# Reading the strands of a CBM39 domain with a minibinder

One lysine stands out in this site on the CBM39 domain-containing protein from Cicadellinae. It meets the starting minibinder in three ways: through salt bridges, through a hydrogen bond to the backbone, and by lying against a leucine.

Target sequence: MADCWKVIVLVTIAAVCSTQAEVETPSLLVQLEDGAKGFNISIPDAGKEMEEFKYYVSLNQEFTGAQKLYTKGRVECFSDKSRFRLRKQQDMSEGDTLHFYLVGHRKAGNFQMERVYEVKKNDEGVLEFQQKSERAALEKDGLWYELDKLEEINP

Starting binder, 88 residues: LLLVVEDDNGLTTELETDDPDRAVIEFEDNDDDRTYYVEVTRISDDEYRVRVRNDDGDLIKDVILKASDVRDDDGGAVIVVRLNPDDQ

The predicted pose of the binder on its target:
Amino acid sequence: MADCWKVIVLVTIAAVCSTQAEVETPSLLVQLEDGAKGFNISIPDAGKEMEEFKYYVSLNQEFTGAQKLYTKGRVECFSDKSRFRLRKQQDMSEGDTLHFYLVGHRKAGNFQMERVYEVKKNDEGVLEFQQKSERAALEKDGLWYELDKLEEINP
Amino acid sequence: LLLVVEDDNGLTTELETDDPDRAVIEFEDNDDDRTYYVEVTRISDDEYRVRVRNDDGDLIKDVILKASDVRDDDGGAVIVVRLNPDDQ
Repeated sequence: MADCWKVIVLVTIAAVCSTQAEVETPSLLVQLEDGAKGFNISIPDAGKEMEEFKYYVSLNQEFTGAQKLYTKGRVECFSDKSRFRLRKQQDMSEGDTLHFYLVGHRKAGNFQMERVYEVKKNDEGVLEFQQKSERAALEKDGLWYELDKLEEINP
Repeated sequence: LLLVVEDDNGLTTELETDDPDRAVIEFEDNDDDRTYYVEVTRISDDEYRVRVRNDDGDLIKDVILKASDVRDDDGGAVIVVRLNPDDQ
């Protein structure tokens, strides 16, 4: 009777690491165009990860609400093979930052993600984006930014 | 289907997808200070309709394209929409 109680204690430790709230996000590729004359933002698995998403881009400024965004948009994905790309002709210099915010709608739960990139020289002296930060969370945990303020037109 | 939308400020937005009944790109380029709604719909086995609206809801482009006229080498459609504030 008493010996049965001692046997079950050892089972539960391994599950804790797997239950950390990790949010799966789409692949995001952020690249400078040749000569730093533009940039390219790609989501090659957009339709696999999302049914619809909104995105917001800011250059050299963090998202703070009613500010001038560089660009923003909304995309509806209609199959799991859908892919998205955005390209912009824009002179970029060392030290410039690109701030990318995305709100994705999917059956498994809506999510948000943010990435920040900085233009730096690599070992060959060529300018490239290097990722400075990333974060992701479920929408149900509260959006980090007020979308109404990010979506305001700034004349 | 490859939907490519180009504005006159050097912004290109692309959505590549299978042969959908509908594909939508909505975007704003702050250099242009305008929002565009680009919708492509399949209206029959061989026709697509491209509609572009501005943020006032005005229909600034409405064209019907035959799939045979926009087909790429793999049999998928390639539709390029070029936006100009002064164009129809």

That lysine is the target's K88. Binder strand 2 pairs with the target's backbone along R83 to R87, and binder strand 3 runs beside K72 to E76. All structures and binding effects here come from computation, and none has been measured. Each step makes substitutions in the parent, meaning the best design so far.

## The paired strands

Step 1. What happens when the binder takes D18E, A23V and E28Y?

Result: The set is predicted to be advantageous and becomes the parent. Y28 gives up a salt bridge to target K72 but keeps the backbone hydrogen bonds, and its ring lies against target T71, K72 and I153. The longer E18 forms a salt bridge with target K81, while V23 makes no lasting contact. Either the ring or the new charge pair could account for the gain.

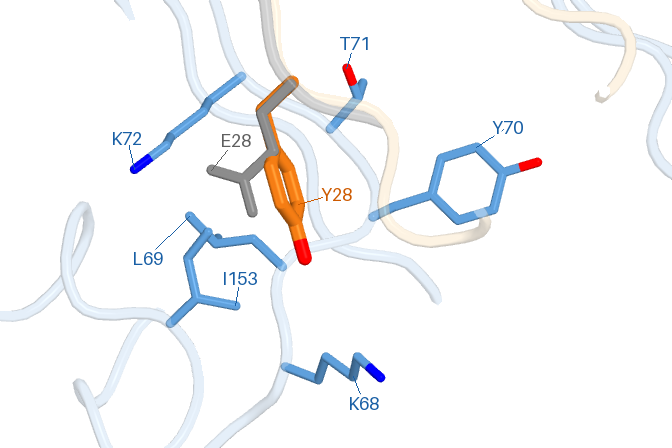
E28Y beside target K68 to K72 and I153, with the old side chain gray, the new one orange and target residues blue. Only one of the repeated predictions is pictured each time, with dashes for its possible hydrogen bonds; the discussion ignores those that don't recur across predictions.

Step 2. How does the complex respond to T13Y, L15M and F27L?

Result: These substitutions are predicted to destabilize it, so the parent stays. Y13 adds a contact with target V75, but M15 loses the leucine's contact with target F84, and L27 remains at the fringe. The binder also loses side-chain contacts with target E76 and I153, which suggests a fit disturbed beyond the substituted positions.

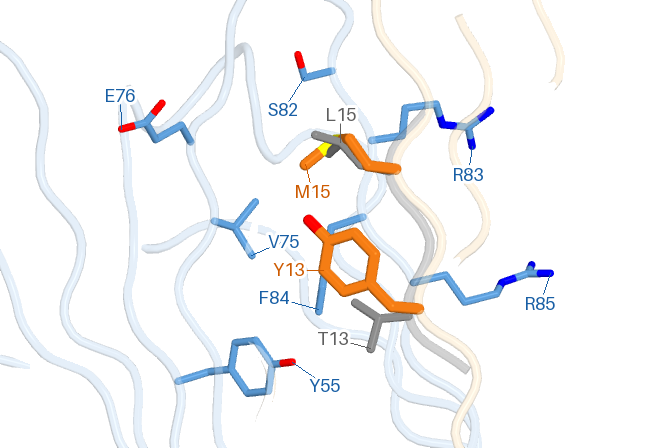
L15M and T13Y among target Y55, V75, E76 and F84.

Step 3. What do you expect from G10N, L15E and E16S?

Result: The combination is predicted to be severely damaging and is dropped. No reliable bound arrangement emerges, so we can reason only from the parent. There, G10 and E16 make backbone bonds to target Q89 and R83, while L15 rests on target V75 and F84. Placing a charge against those nonpolar groups is a plausible cause, though it is not tested alone.

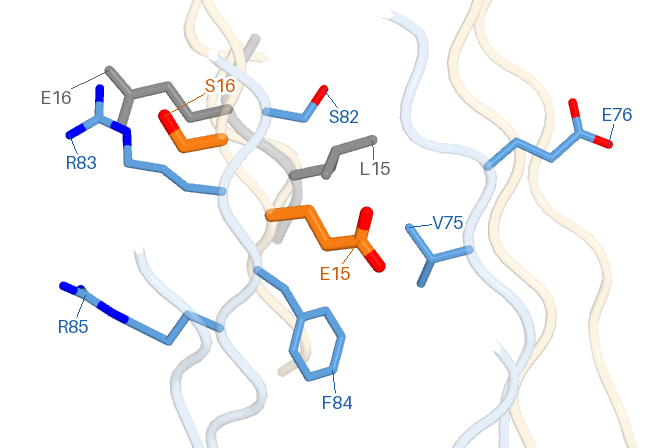
L15E and E16S with target V75, E76 and S82 to R85.

Step 4. Where do E16K, V24K and I25M take the design?

Result: Together they are predicted to stabilize the complex, and all are carried forward. M25 reaches target V75, whereas isoleucine only grazed R74. K24 keeps the pairing with target E76. K16 keeps its backbone bond to target R83 and now lies along that residue, despite their like charges. Added nonpolar contact may outweigh both this repulsion and the lost salt bridge between binder R22 and target E76.

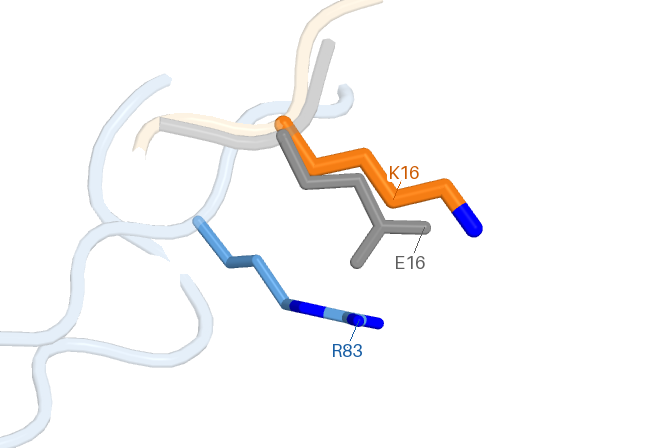
E16K next to target R83.

## Around K88 and the K72 to R74 stretch

Step 5. What comes of three tryptophans, T13W, D31W and T35W?

Result: They are predicted to be tolerated, with no net gain, and the parent is retained. W13 hydrogen-bonds to target Y55, and W35 spreads over target K72, G73, E151 and I153. However, binder positions 29 and 31 both lose their salt bridges to target K88, so gains and losses may cancel.

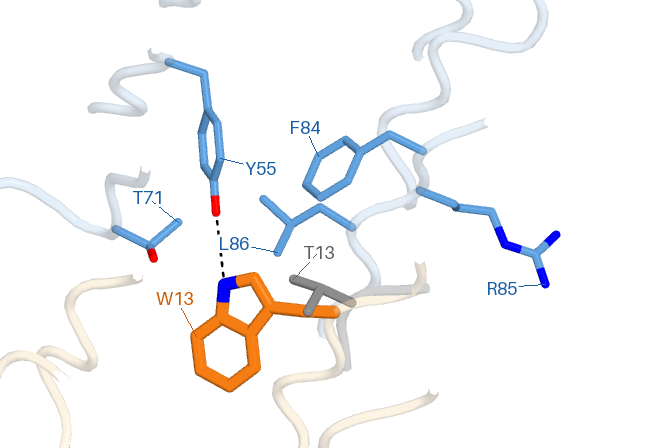
T13W near target Y55, F84 and L86.

Step 6. How do L11W, L15D and E26Q fare?

Result: A large destabilization is predicted, and the parent stands. The variant cannot be placed on the target with any certainty. As in step 3, an acid replaces L15 beside target V75, which strengthens the suspicion that this position needs a nonpolar group. Crowding of target L86 and K88 by W11 could also contribute.

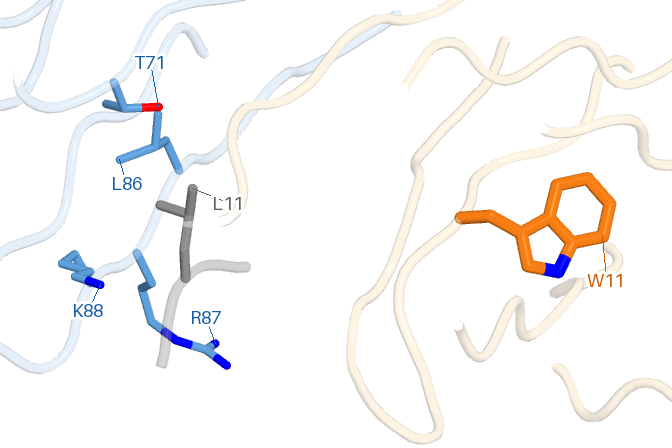
L11W, with the variant laid onto the parent's pose, beside target T71 and L86 to K88.

Step 7. What follows from K16Y, E18K and E26W?

Result: Predicted binding is essentially unchanged, and the set is not kept. Y16 holds the same backbone bond to target R83, K18 gains one to target K81, and W26 extends to target K72 and E151 while still pairing with R74. Contacts with target L86 and T71 thin out elsewhere. Strand pairing uses main-chain atoms, which may be why such different side chains fit here.

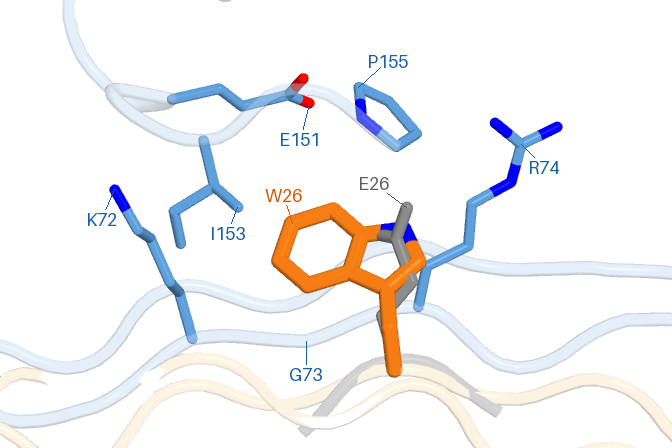
E26W with target K72 to R74, E151 and I153.

Step 8. And if the substitutions are L11F, E18K and E26D?

Result: This set is predicted to be damaging and is left behind. F11 adds target Y70 and T71 to the leucine's partners, and K18 leans on target K81. D26 gains a salt bridge to target R74 but leaves G73. Meanwhile binder D29 loses its bridge to target K88, perhaps because the larger ring disturbs that corner.

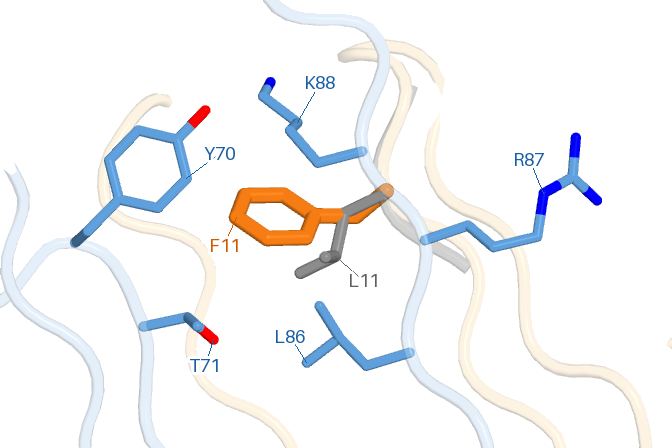
L11F among target Y70, T71 and L86 to K88.

## The loop after strand 3

Step 9. What is the effect of F27K, N30W and D33Y?

Result: They are predicted to destabilize the complex greatly, so none is kept. W30 touches target K68 but lacks the asparagine's backbone bond to Y70, and binder D29 again parts from target K88. Y33 gains contact with target P155, while K27 stays marginal. Step 5 tolerates the loss of both those bonds, so they hardly explain a fall this large. Replacing F27 with a charge might also harm the binder's own fold.

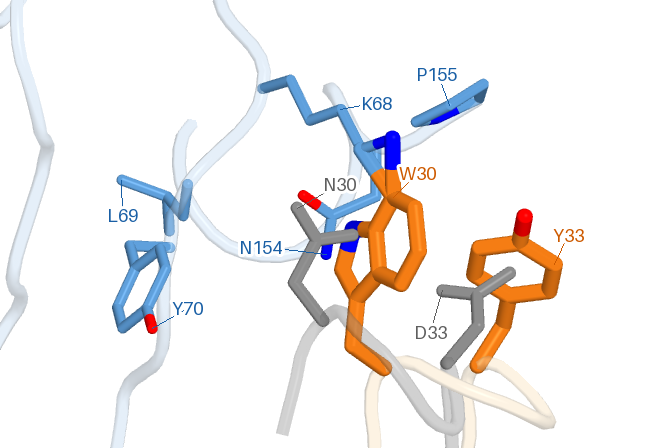
N30W and D33Y near target K68 to Y70, N154 and P155.

Step 10. What would you predict for D31E, D72Q and D86A?

Result: The trio is predicted to be advantageous and gives the new parent. E31 bridges to target K88 just as aspartate did, and positions 72 and 86 of the binder have no stable target contact before or after. Glutamate's extra reach might ease the bridge's geometry, but the contacts do not explain the gain.

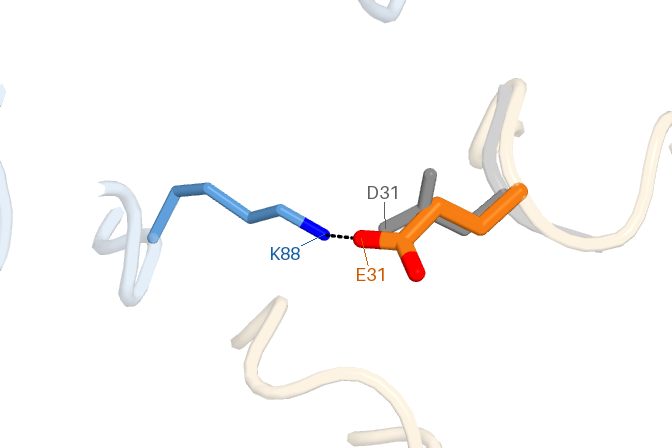
D31E beside target K88.

## Strand ends and neighboring loops

Step 11. How does the binder take K16V, T17A and N30G?

Result: The changes are predicted to be tolerated, without displacing the parent. A17 cannot make threonine's hydrogen bonds to target S79 and S82. However, V16 and G30 keep their pairing and add backbone bonds to target S82 and K68 respectively, which may compensate.

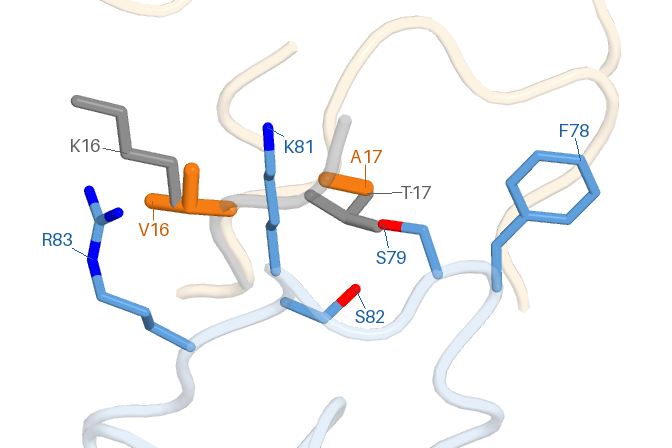
K16V and T17A with target S79, S82 and R83.

Step 12. What if K16V and T17A come with D32T instead?

Result: This version is predicted to be severely damaging and is discarded. V16 and A17 behave as in step 11, and neither D32 nor T32 holds a target contact. Binder K24, though, loses its backbone bond to target E76. D32 may support the loop's shape, or G30 may have offset a cost in step 11; the comparison cannot separate these readings.

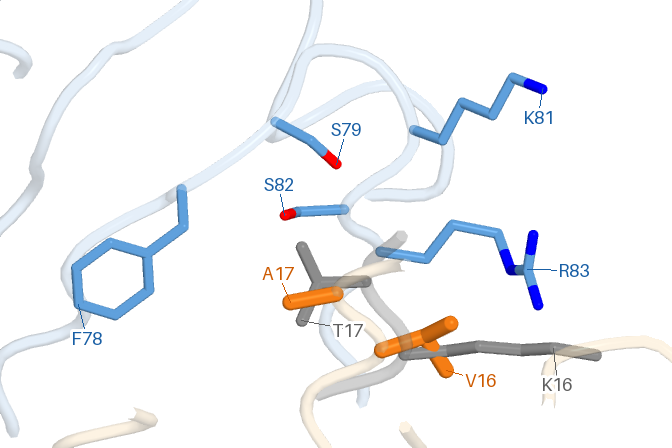
K16V and T17A facing target F78, S79 and K81 to R83.

Step 13. What about T17A alongside D45G and V63E?

Result: The prediction is a less stable complex, and the parent remains. The hydrogen bonds to target S79 and S82 disappear again, while binder positions 45 and 63 have no consistent target partner. Since step 11 tolerates T17A, indirect effects of the other substitutions may share the cost.

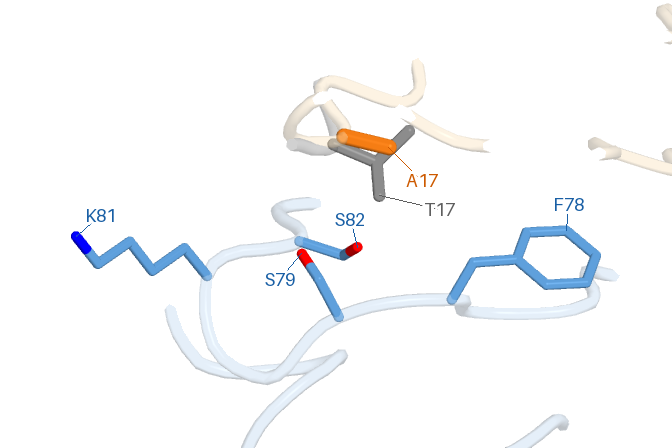
T17A near target F78, S79, K81 and S82.

Step 14. Where do G10Y, T12I and Y28G lead?

Result: They are predicted to be highly damaging and are not adopted. No dependable binding pose is found. In the parent, G10 and T12 pair with target Q89 and R87, and Y28 covers target T71, K72 and N154. Glycine at 28 removes the ring and favors a strand less, while tyrosine at 10 may not suit a loop shaped around glycine. Either could unsettle the pairing.

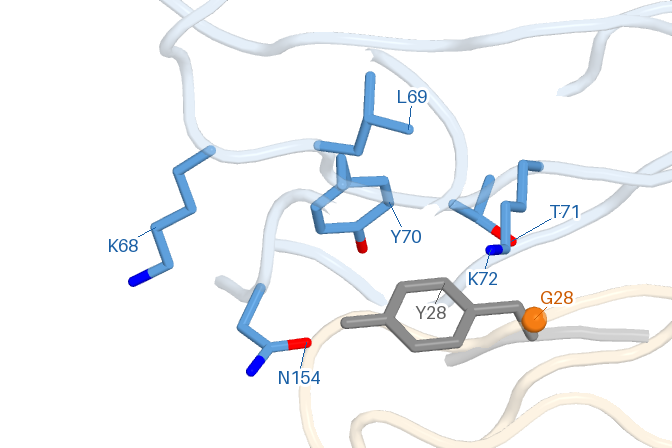
Y28G beside target K68 to K72 and N154.

Step 15. What do T13S, N30G and K61I do?

Result: Their predicted effect is neutral, leaving the parent in place. S13 only brushes target F84 and L86, where threonine sat snugly, and I61 has no regular target contact. G30 again bonds through its backbone to target K68 and Y70, and binder Y28 gains target L69, possibly balancing the loss.

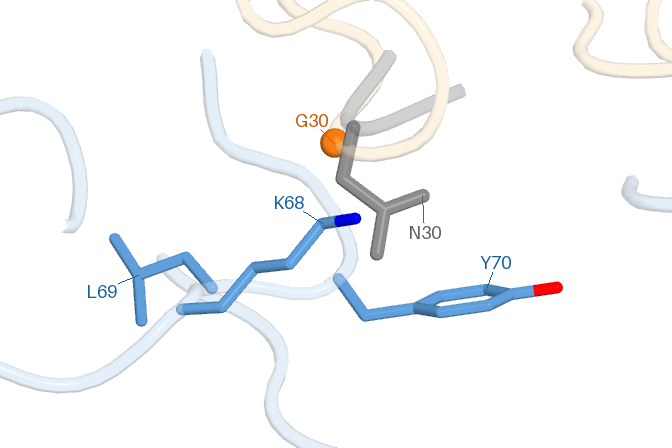
N30G next to target K68, L69 and Y70.

Step 16. How do T17V, N30G and A77P compare with the parent?

Result: They are predicted to be tolerated but bring no advantage, and are not carried forward. Valine resembles threonine in shape yet lacks the hydroxyl for bonding to target S79 and S82. P77 does not engage the target, and G30 repeats its backbone bonds. Both tolerated replacements of T17 come with N30G, so we cannot conclude that the hydroxyl is dispensable on its own.

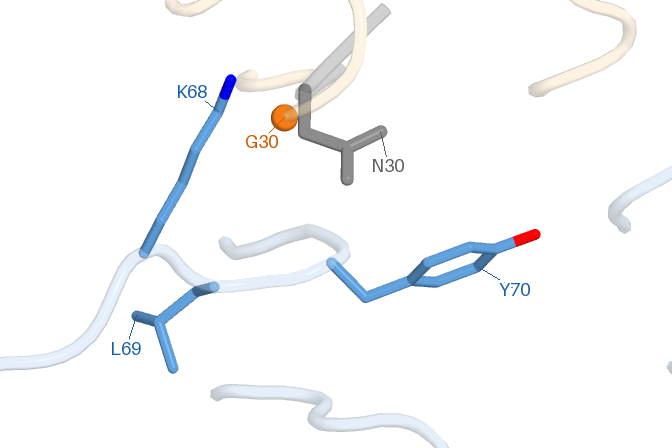
N30G with target K68 to Y70.

## The whole interface

The best design is the parent from step 10, predicted to bind far better than the start and modelled with a confident interface. It carries E16K, D18E, A23V, V24K, I25M, E28Y, D31E, D72Q and D86A.

Final sequence: LLLVVEDDNGLTTELKTEDPDRVKMEFYDNEDDRTYYVEVTRISDDEYRVRVRNDDGDLIKDVILKASDVRQDDGGAVIVVRLNPADQ

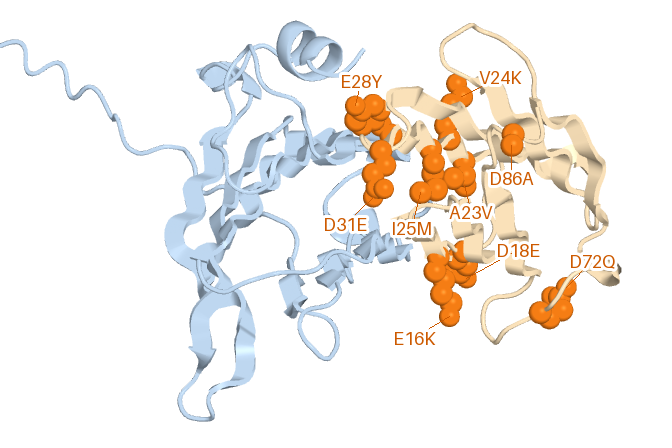
The final complex, with the target pale blue, the binder pale orange and side chains that differ from the start as orange spheres.

What, then, does this target want? The predictions favor backbone pairing on two fronts: binder positions 10, 12, 14 and 16 with target Q89, R87, R85 and R83, and binder positions 24, 26, 28 and 30 with target E76, R74, K72 and Y70. Position 16 accepts varied side chains while that pairing holds.

For packing, they favor leucines at 11 and 15, threonine at 13 and methionine at 25 over the target's V75, F84 and L86 patch, with tyrosine at 28 against target T71 and K72. Acids at 29 and 31 suit target K88, glutamate at 18 suits K81, and threonine at 17 suits S79 and S82. Position 30 takes asparagine or glycine.

Above all, the predictions argue against an acid at binder position 15. They also caution against aromatic rings at 11, tryptophan at 30, glycine at 28, and replacing G10, F27 or D32, although each warning rests on substitutions made in groups.